Biochemist: The target is a UPF0033 domain-containing protein from Thermoprotei: MSVGGIPVKTLDFRGEDCPGPLVKTLRELSKMEKGGKVLVLTTSKQCVDLLRQAVDAFRVAEIVVRESGGVYEILLEKTVDGGEVEPV

The starting antibody Fv, numbered sequentially along each chain, is: VH: QVQLQQPGAELVKPGASVKLSCKASGYTFTNYLMHWVKQRPGRGLEWIGRINNYDGRTKYNEKFKSKATLTVDKPSSTAYMQLSSLTSEDSAVYYCARDDGTVYFRMDYWGQGTTLTVSS VL: QAVVTQESALTTSPGETVTLTCRSSTGAVTTSNYANWVQEKPDHLFTGLIGGTNNRIPGVPARFSGSLIGDKAALTITGAQTEDEAIYFCALRFTPRWVFGGGTKLTVL

Here is the predicted structure of the unmutated complex.
């Protein structure tokens, strides 16, 4: 999937429990340049909560969560280059 | 049919606060985001901020960070914007606009606006 | 703070193709700015047209299209109609915030 030629990487974890999806999502984010985008699909509210907590703690991305039909759609946009991590 | 209903007008005195409402209907309110936008005569549009109706998380234009507070009431499908310490500079039309929160961030439906008059 | 700039006014005729542009003071507009186009008609009637640079909102006439042209976002109206006379605003995302352009008044003679 792309938005005007910039790919949005979709990670479909519907039916999976965390922490696997969390780890995979953070790894994908770490590979991206600033402005890179990931769309995460999950049916697990636990995964939503864990991913939000991780993104807030590492401050590596902006996060938009919405829910439709029992599926959580989590849009992440990388706000720093590389795997740079800033403590809270 | 998607609708965003706003009161047509509010008249308030300087120094007071006001809470503007935006009642949504025709869709699942918590699946979307809501933007708030200010329009003054001859001055185009200023983005005030947005709230995610799912989780209540907000982002603000720095200019409005100490002026505006965005909230939602999920049971009534209503978004609110409180404006504090009103001055004549706050006299404007204020819109709510729905954002579909997809990878496109489409601001698809807009309220008809509330005309706020701050008059001494 | 980023400034978003649009033509103040453009004039076209029914059946003609017209392009409105949207420029960022911070550099080239890219798909990461998620350009939105919104139409304002008299009595404060706002209607979304396009988001994510080129993604037409359902129900918007096919004559409206969005693109990137050079370093700007663009709204193209192919075969303008008299009812397209309106003010058109672009909005650009500078994550996580948004900035609106000054608006372009389109006159359709």

Structural biologist: Every structure and effect on binding here is a computational prediction, not a measurement.

Biochemist: What does heavy R57K, in CDR-H2, do?

Structural biologist: Computed binding goes down. The arginine forms a salt bridge with target D56 and lies against target R52, despite their like charges. With lysine, no reliable pose emerges, so preserving the charge is apparently not enough. The starting sequence remains the working design.

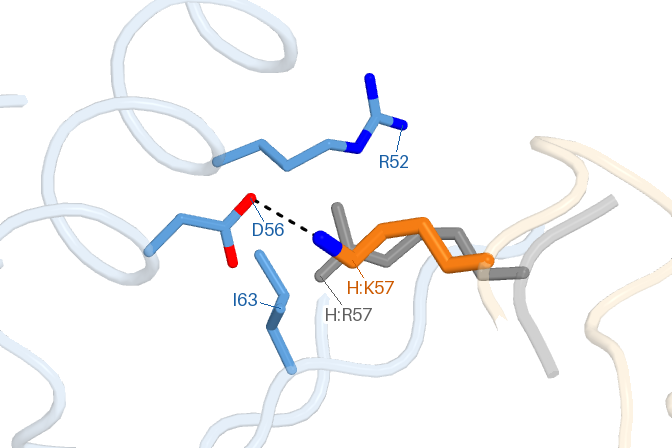
Heavy R57K near target R52, D56 and I63, with the old side chain gray, the new one orange and target residues blue. These views use one predicted model apiece and draw its polar contacts as dashes; the description keeps to bonds found in a majority of the models.

Biochemist: How about heavy T102S + light R93L + light T95I, in the two CDR3 loops?

Structural biologist: Predicted affinity falls sharply. Heavy T102 only grazes target R66 and L75, but light R93 pairs with target E77, and light T95 hydrogen-bonds to E77 while packing against it and E62. The variant's placement is uncertain. Offering those carboxylates only hydrocarbon may be the problem, though no replacement is isolated.

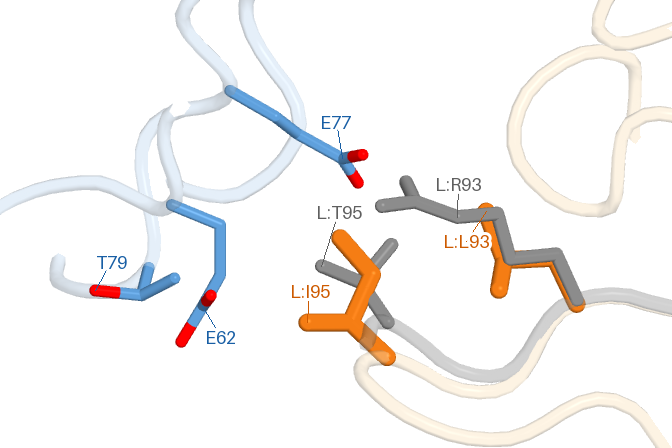
Light T95I and R93L, overlaid on the earlier pose, with target E62, E77 and T79.

Biochemist: And heavy D55N + light T95K + light P96A?

Structural biologist: That ranks far worse, with no dependable pose. Asparagine lacks the charge for heavy D55's salt bridge to target R52, and alanine lacks the ring that light P96 rests on target E62. Lysine might seem suited to the nearby glutamates, but this combination cannot tell us.

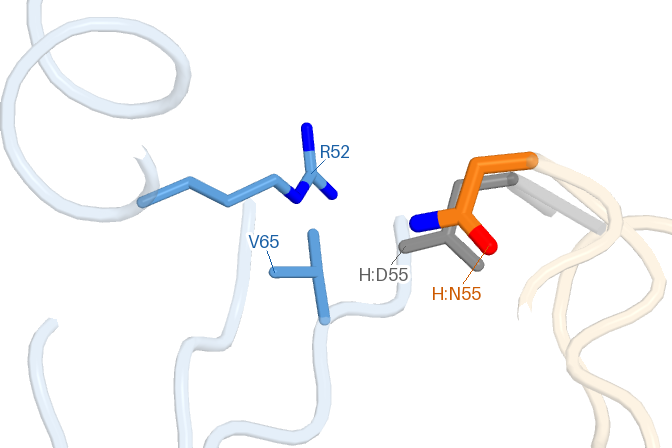
Heavy D55N, overlaid on the earlier pose, with target R52 and V65.

Biochemist: What comes of heavy L33M + heavy Y104S + light T95P?

Structural biologist: The set is predicted to be strongly deleterious. Heavy L33, in CDR-H1, sits against target V64, while heavy Y104 just brushes target V3. Proline at light 95 has no hydroxyl for target E77 and restricts the backbone. With the pose unresolved, the blame cannot be divided.

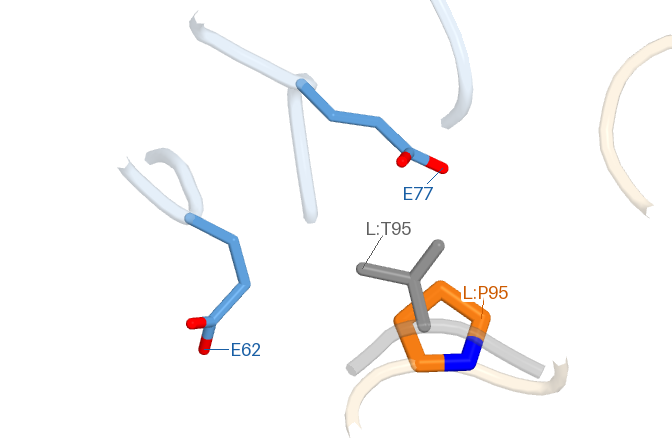
Light T95P, overlaid on the earlier pose, with target E62 and E77.

Biochemist: What about heavy F105Y alone, in CDR-H3?

Structural biologist: Computed binding drops steeply. The phenylalanine covers V64 and L75, hydrophobic strand residues of the target. Tyrosine adds just a hydroxyl, yet the complex is no longer modelled with confidence. I infer that the spot lacks room or a polar partner for it.

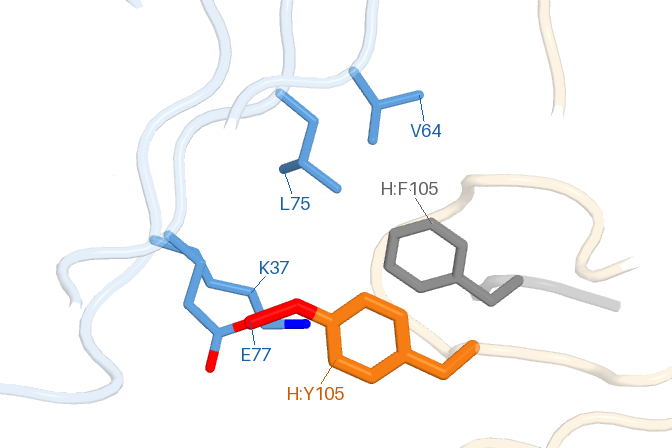
Heavy F105Y with target K37, V64, L75 and E77.

Biochemist: How does light T95G fare by itself?

Structural biologist: It is computed to be highly unfavorable, and no clear pose remains. Glycine removes the side chain that touches target E62 and hydrogen-bonds to E77, and it may loosen CDR-L3. This step suggests that the threonine matters in its own right.

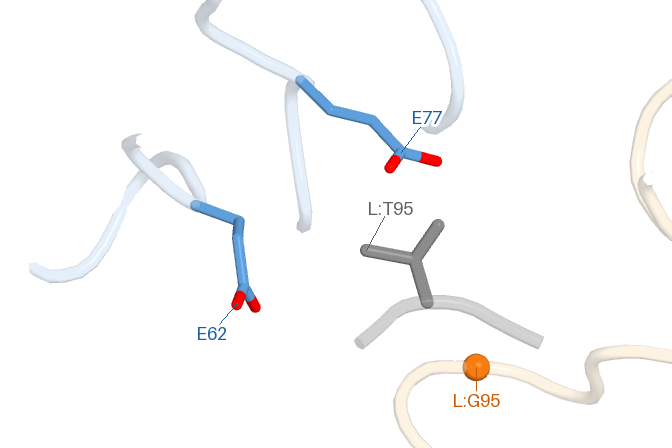
Light T95G with target E62 and E77.

Biochemist: And heavy L33Y?

Structural biologist: It ranks much worse. Leucine gives target V64 a compact aliphatic partner. A rigid, larger ring might crowd that spot, although the variant's pose is too uncertain to show a clash.

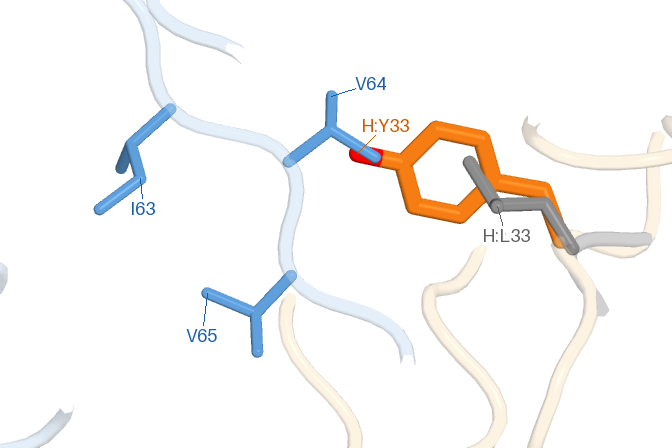
Heavy L33Y, overlaid on the earlier pose, with target I63, V64 and V65.

Biochemist: What happens with heavy N52S + heavy R57E + light T95N?

Structural biologist: Predicted affinity falls a long way, without a trustworthy pose. Heavy N52 hydrogen-bonds to the backbone of target V65, which serine may not reach. Glutamate at heavy 57 could attract target R52 but repel D56, and light T95 is disturbed again. Any of these could contribute.

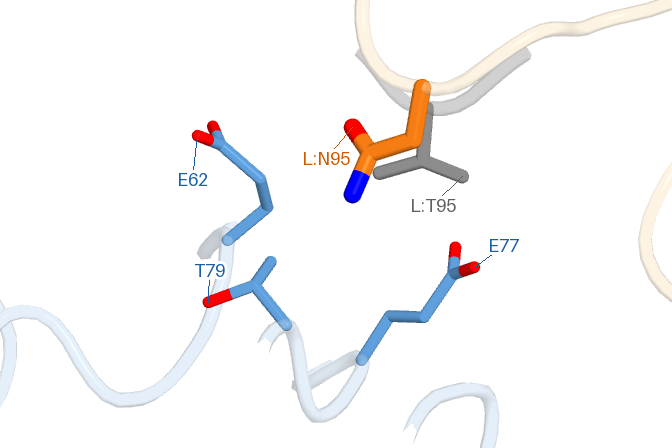
Light T95N, overlaid on the earlier pose, with target E62, E77 and T79.

Biochemist: What does heavy N31S, in CDR-H1, do?

Structural biologist: Computed binding goes up. Serine hydrogen-bonds to the backbone of target E67, as asparagine does, so the contacts don't explain the gain. A shorter donor may make that bond with less flexibility to lose. This becomes the working design.

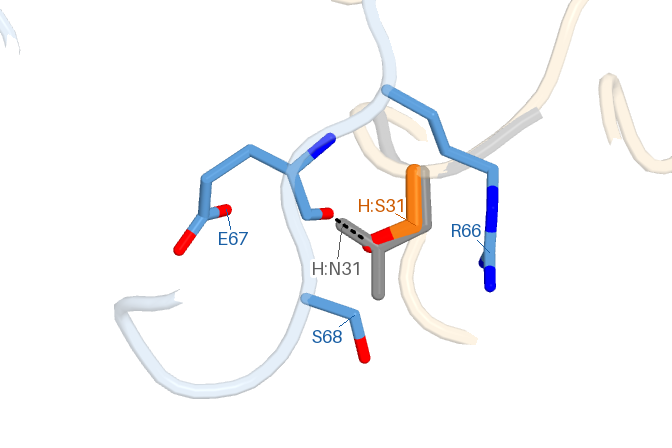
Heavy N31S with target R66, E67 and S68.

Biochemist: On that background, how about heavy F105Y + light T31S + light T95I?

Structural biologist: It ranks far worse, and the placement becomes unreliable. Light T31, in CDR-L1, only skims target I6. Isoleucine cannot supply light T95's hydrogen bond to target E77, and heavy F105Y, beside target V64 and L75, is already predicted to be deleterious alone. We learn little about the light-chain serine.

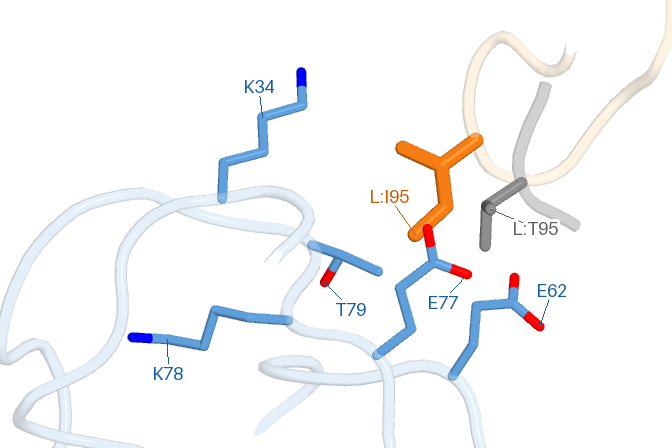
Light T95I with target residues including E62, E77 and T79.

Biochemist: And heavy Y54F + heavy R57I + light T31S?

Structural biologist: Predicted affinity rises greatly. Heavy F54, in CDR-H2, keeps the tyrosine's packing on target V65, E67 and Y72, so the hydroxyl looks dispensable. Heavy I57 only grazes target R52, giving up the salt bridge to D56 but also the like-charge encounter. Light S31 settles more closely on target I6. Relieved repulsion is a plausible reason, though credit belongs to the set. All three replacements enter the working design.

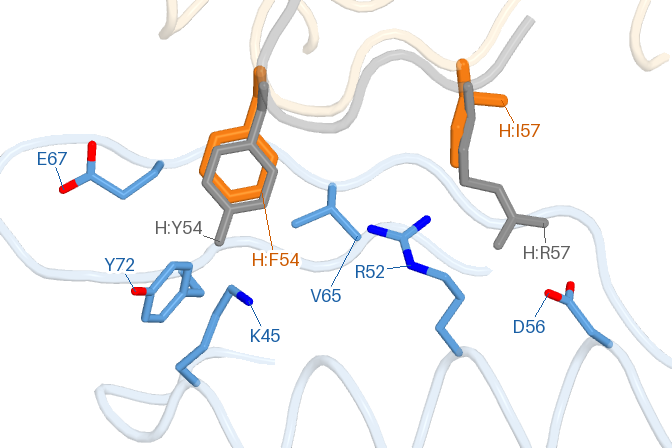
Heavy Y54F and R57I with target residues including R52, D56, V65, E67 and Y72.

Biochemist: What about heavy S31G + light S31R + light N54L?

Structural biologist: Computed binding goes down heavily. Heavy G31 retains the serine's main-chain hydrogen bond to target R66 but loses the bond to E67's backbone. Light R31 leaves target I6, and light L54, in CDR-L2, loses a faint touch on target G4 and G5. Heavy T102 gains contacts with target V64, E73 and L75, which apparently do not compensate.

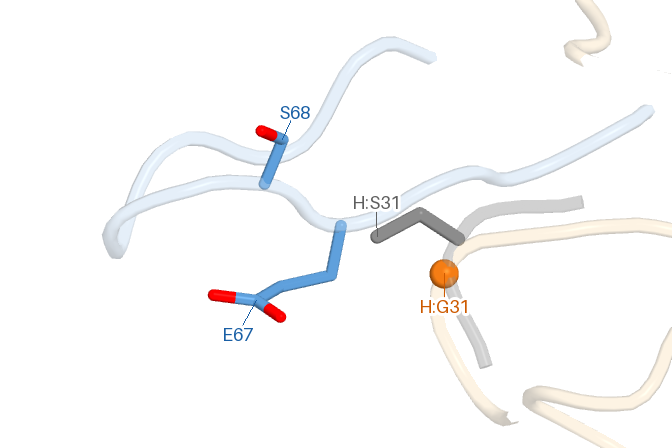
Heavy S31G with target E67 and S68.

Biochemist: How does heavy S31D + light Y34D + light G52F fare?

Structural biologist: It is computed to be very unfavorable. Heavy D31 also loses the bond to target E67's backbone. Light Y34, in CDR-L1, packs on target I6 and K37; aspartate instead pairs with K37 but sits near the like-charged E77. Light F52 leans on K37, where glycine skims target G4 and I6. The pose shifts: heavy L33 and F105 leave target V64, light S32 loses its hydrogen bond to K37, and light R93 nears that positive charge. The new salt bridge seems a poor trade.

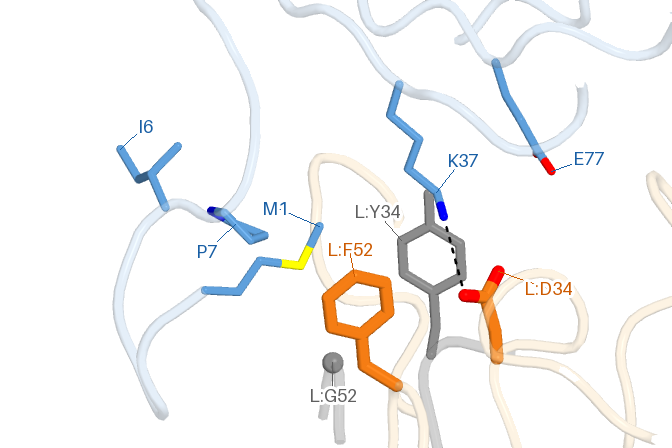
Light Y34D and G52F with target residues including I6, K37 and E77.

Biochemist: And heavy F105L?

Structural biologist: Predicted affinity falls markedly. Leucine loses target V64 and scarcely reaches L75. Taken with the tyrosine result, this suggests the site needs both the span of an aromatic ring and a nonpolar tip.

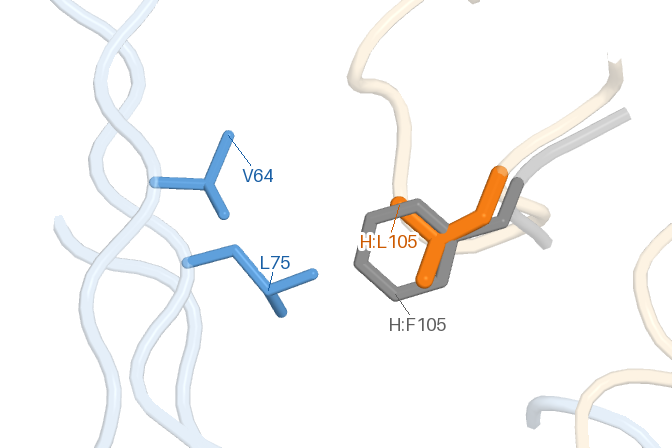
Heavy F105L with target V64 and L75.

Biochemist: What does heavy Y32W, in CDR-H1, do?

Structural biologist: It ranks far worse. Tyrosine makes only glancing contact with target R66, and tryptophan makes no consistent contact. That small loss doesn't explain the drop; perhaps the larger ring unsettles the loop.

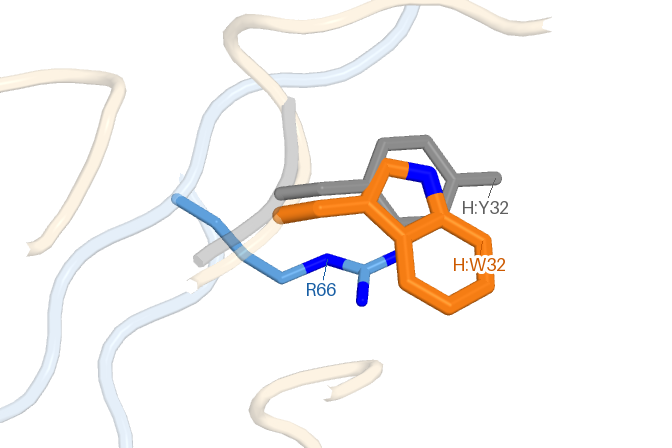
Heavy Y32W with target R66.

Biochemist: How about heavy G101H, in CDR-H3?

Structural biologist: It is predicted to be severely deleterious. Glycine just brushes target R66. Histidine reaches target V64, but heavy L33 and F105 lose their hold on that valine, and heavy D100 loses its main-chain hydrogen bond to R66. Although heavy F54 and T102 now pack on R66, the added bulk seems to displace better partners.

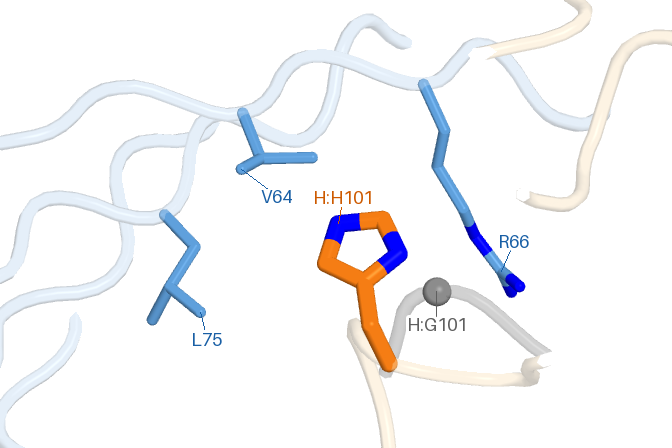
Heavy G101H with target V64, R66 and L75.

Biochemist: And heavy Y104R + light Y34W + light R93S?

Structural biologist: Computed binding goes down substantially. Heavy 104 stays peripheral, grazing target G4 instead of I6. Light W34 keeps target K37 but loses I6, and light S93 forfeits the salt bridge to target E77. Heavy T102 picks up target V64, E73 and L75, while heavy F105 leaves V64. These losses probably outweigh the gains, but cannot be assigned to one replacement.

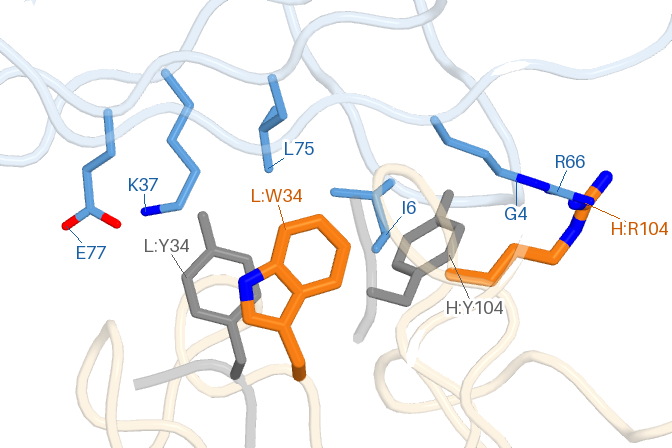
Light Y34W and heavy Y104R with target residues including G4, I6, K37 and E77.

Biochemist: Which design ranks best overall?

Structural biologist: The working design from step 11, carrying heavy N31S + heavy Y54F + heavy R57I + light T31S. It ranks far better than the start, with a confidently predicted interface: VH: QVQLQQPGAELVKPGASVKLSCKASGYTFTSYLMHWVKQRPGRGLEWIGRINNFDGITKYNEKFKSKATLTVDKPSSTAYMQLSSLTSEDSAVYYCARDDGTVYFRMDYWGQGTTLTVSS VL: QAVVTQESALTTSPGETVTLTCRSSTGAVTSSNYANWVQEKPDHLFTGLIGGTNNRIPGVPARFSGSLIGDKAALTITGAQTEDEAIYFCALRFTPRWVFGGGTKLTVL

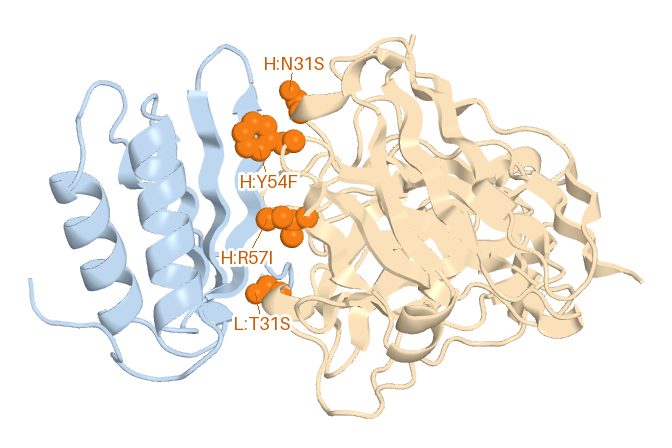
The final complex, target pale blue and binder pale orange, with side chains that differ from the start as orange spheres.

Biochemist: So what does this target want from a binder?

Structural biologist: The predictions favor close nonpolar packing on its strands: phenylalanine at heavy 105 over target V64 and L75, leucine at heavy 33 on V64, and an aromatic ring at heavy 54 against V65, E67 and Y72. Heavy V103 covers target V8, and light S31 and Y34 cover I6.

Around that, they favor compact hydrogen-bonding groups: heavy S31 and N52 to the target backbone at E67 and V65, heavy D100's main chain to R66, light S32 to K37, and light T95 to E77. The best design also pairs opposite charges, heavy D55 with target R52, heavy K59 with E62 and light R93 with E77, while leaving heavy 57 uncharged.

They disfavor bulkier side chains at heavy 32, 33 and 101, tyrosine or leucine at heavy 105, stripping the side chain from light T95, and new contacts that come at the expense of the existing packing on target V64.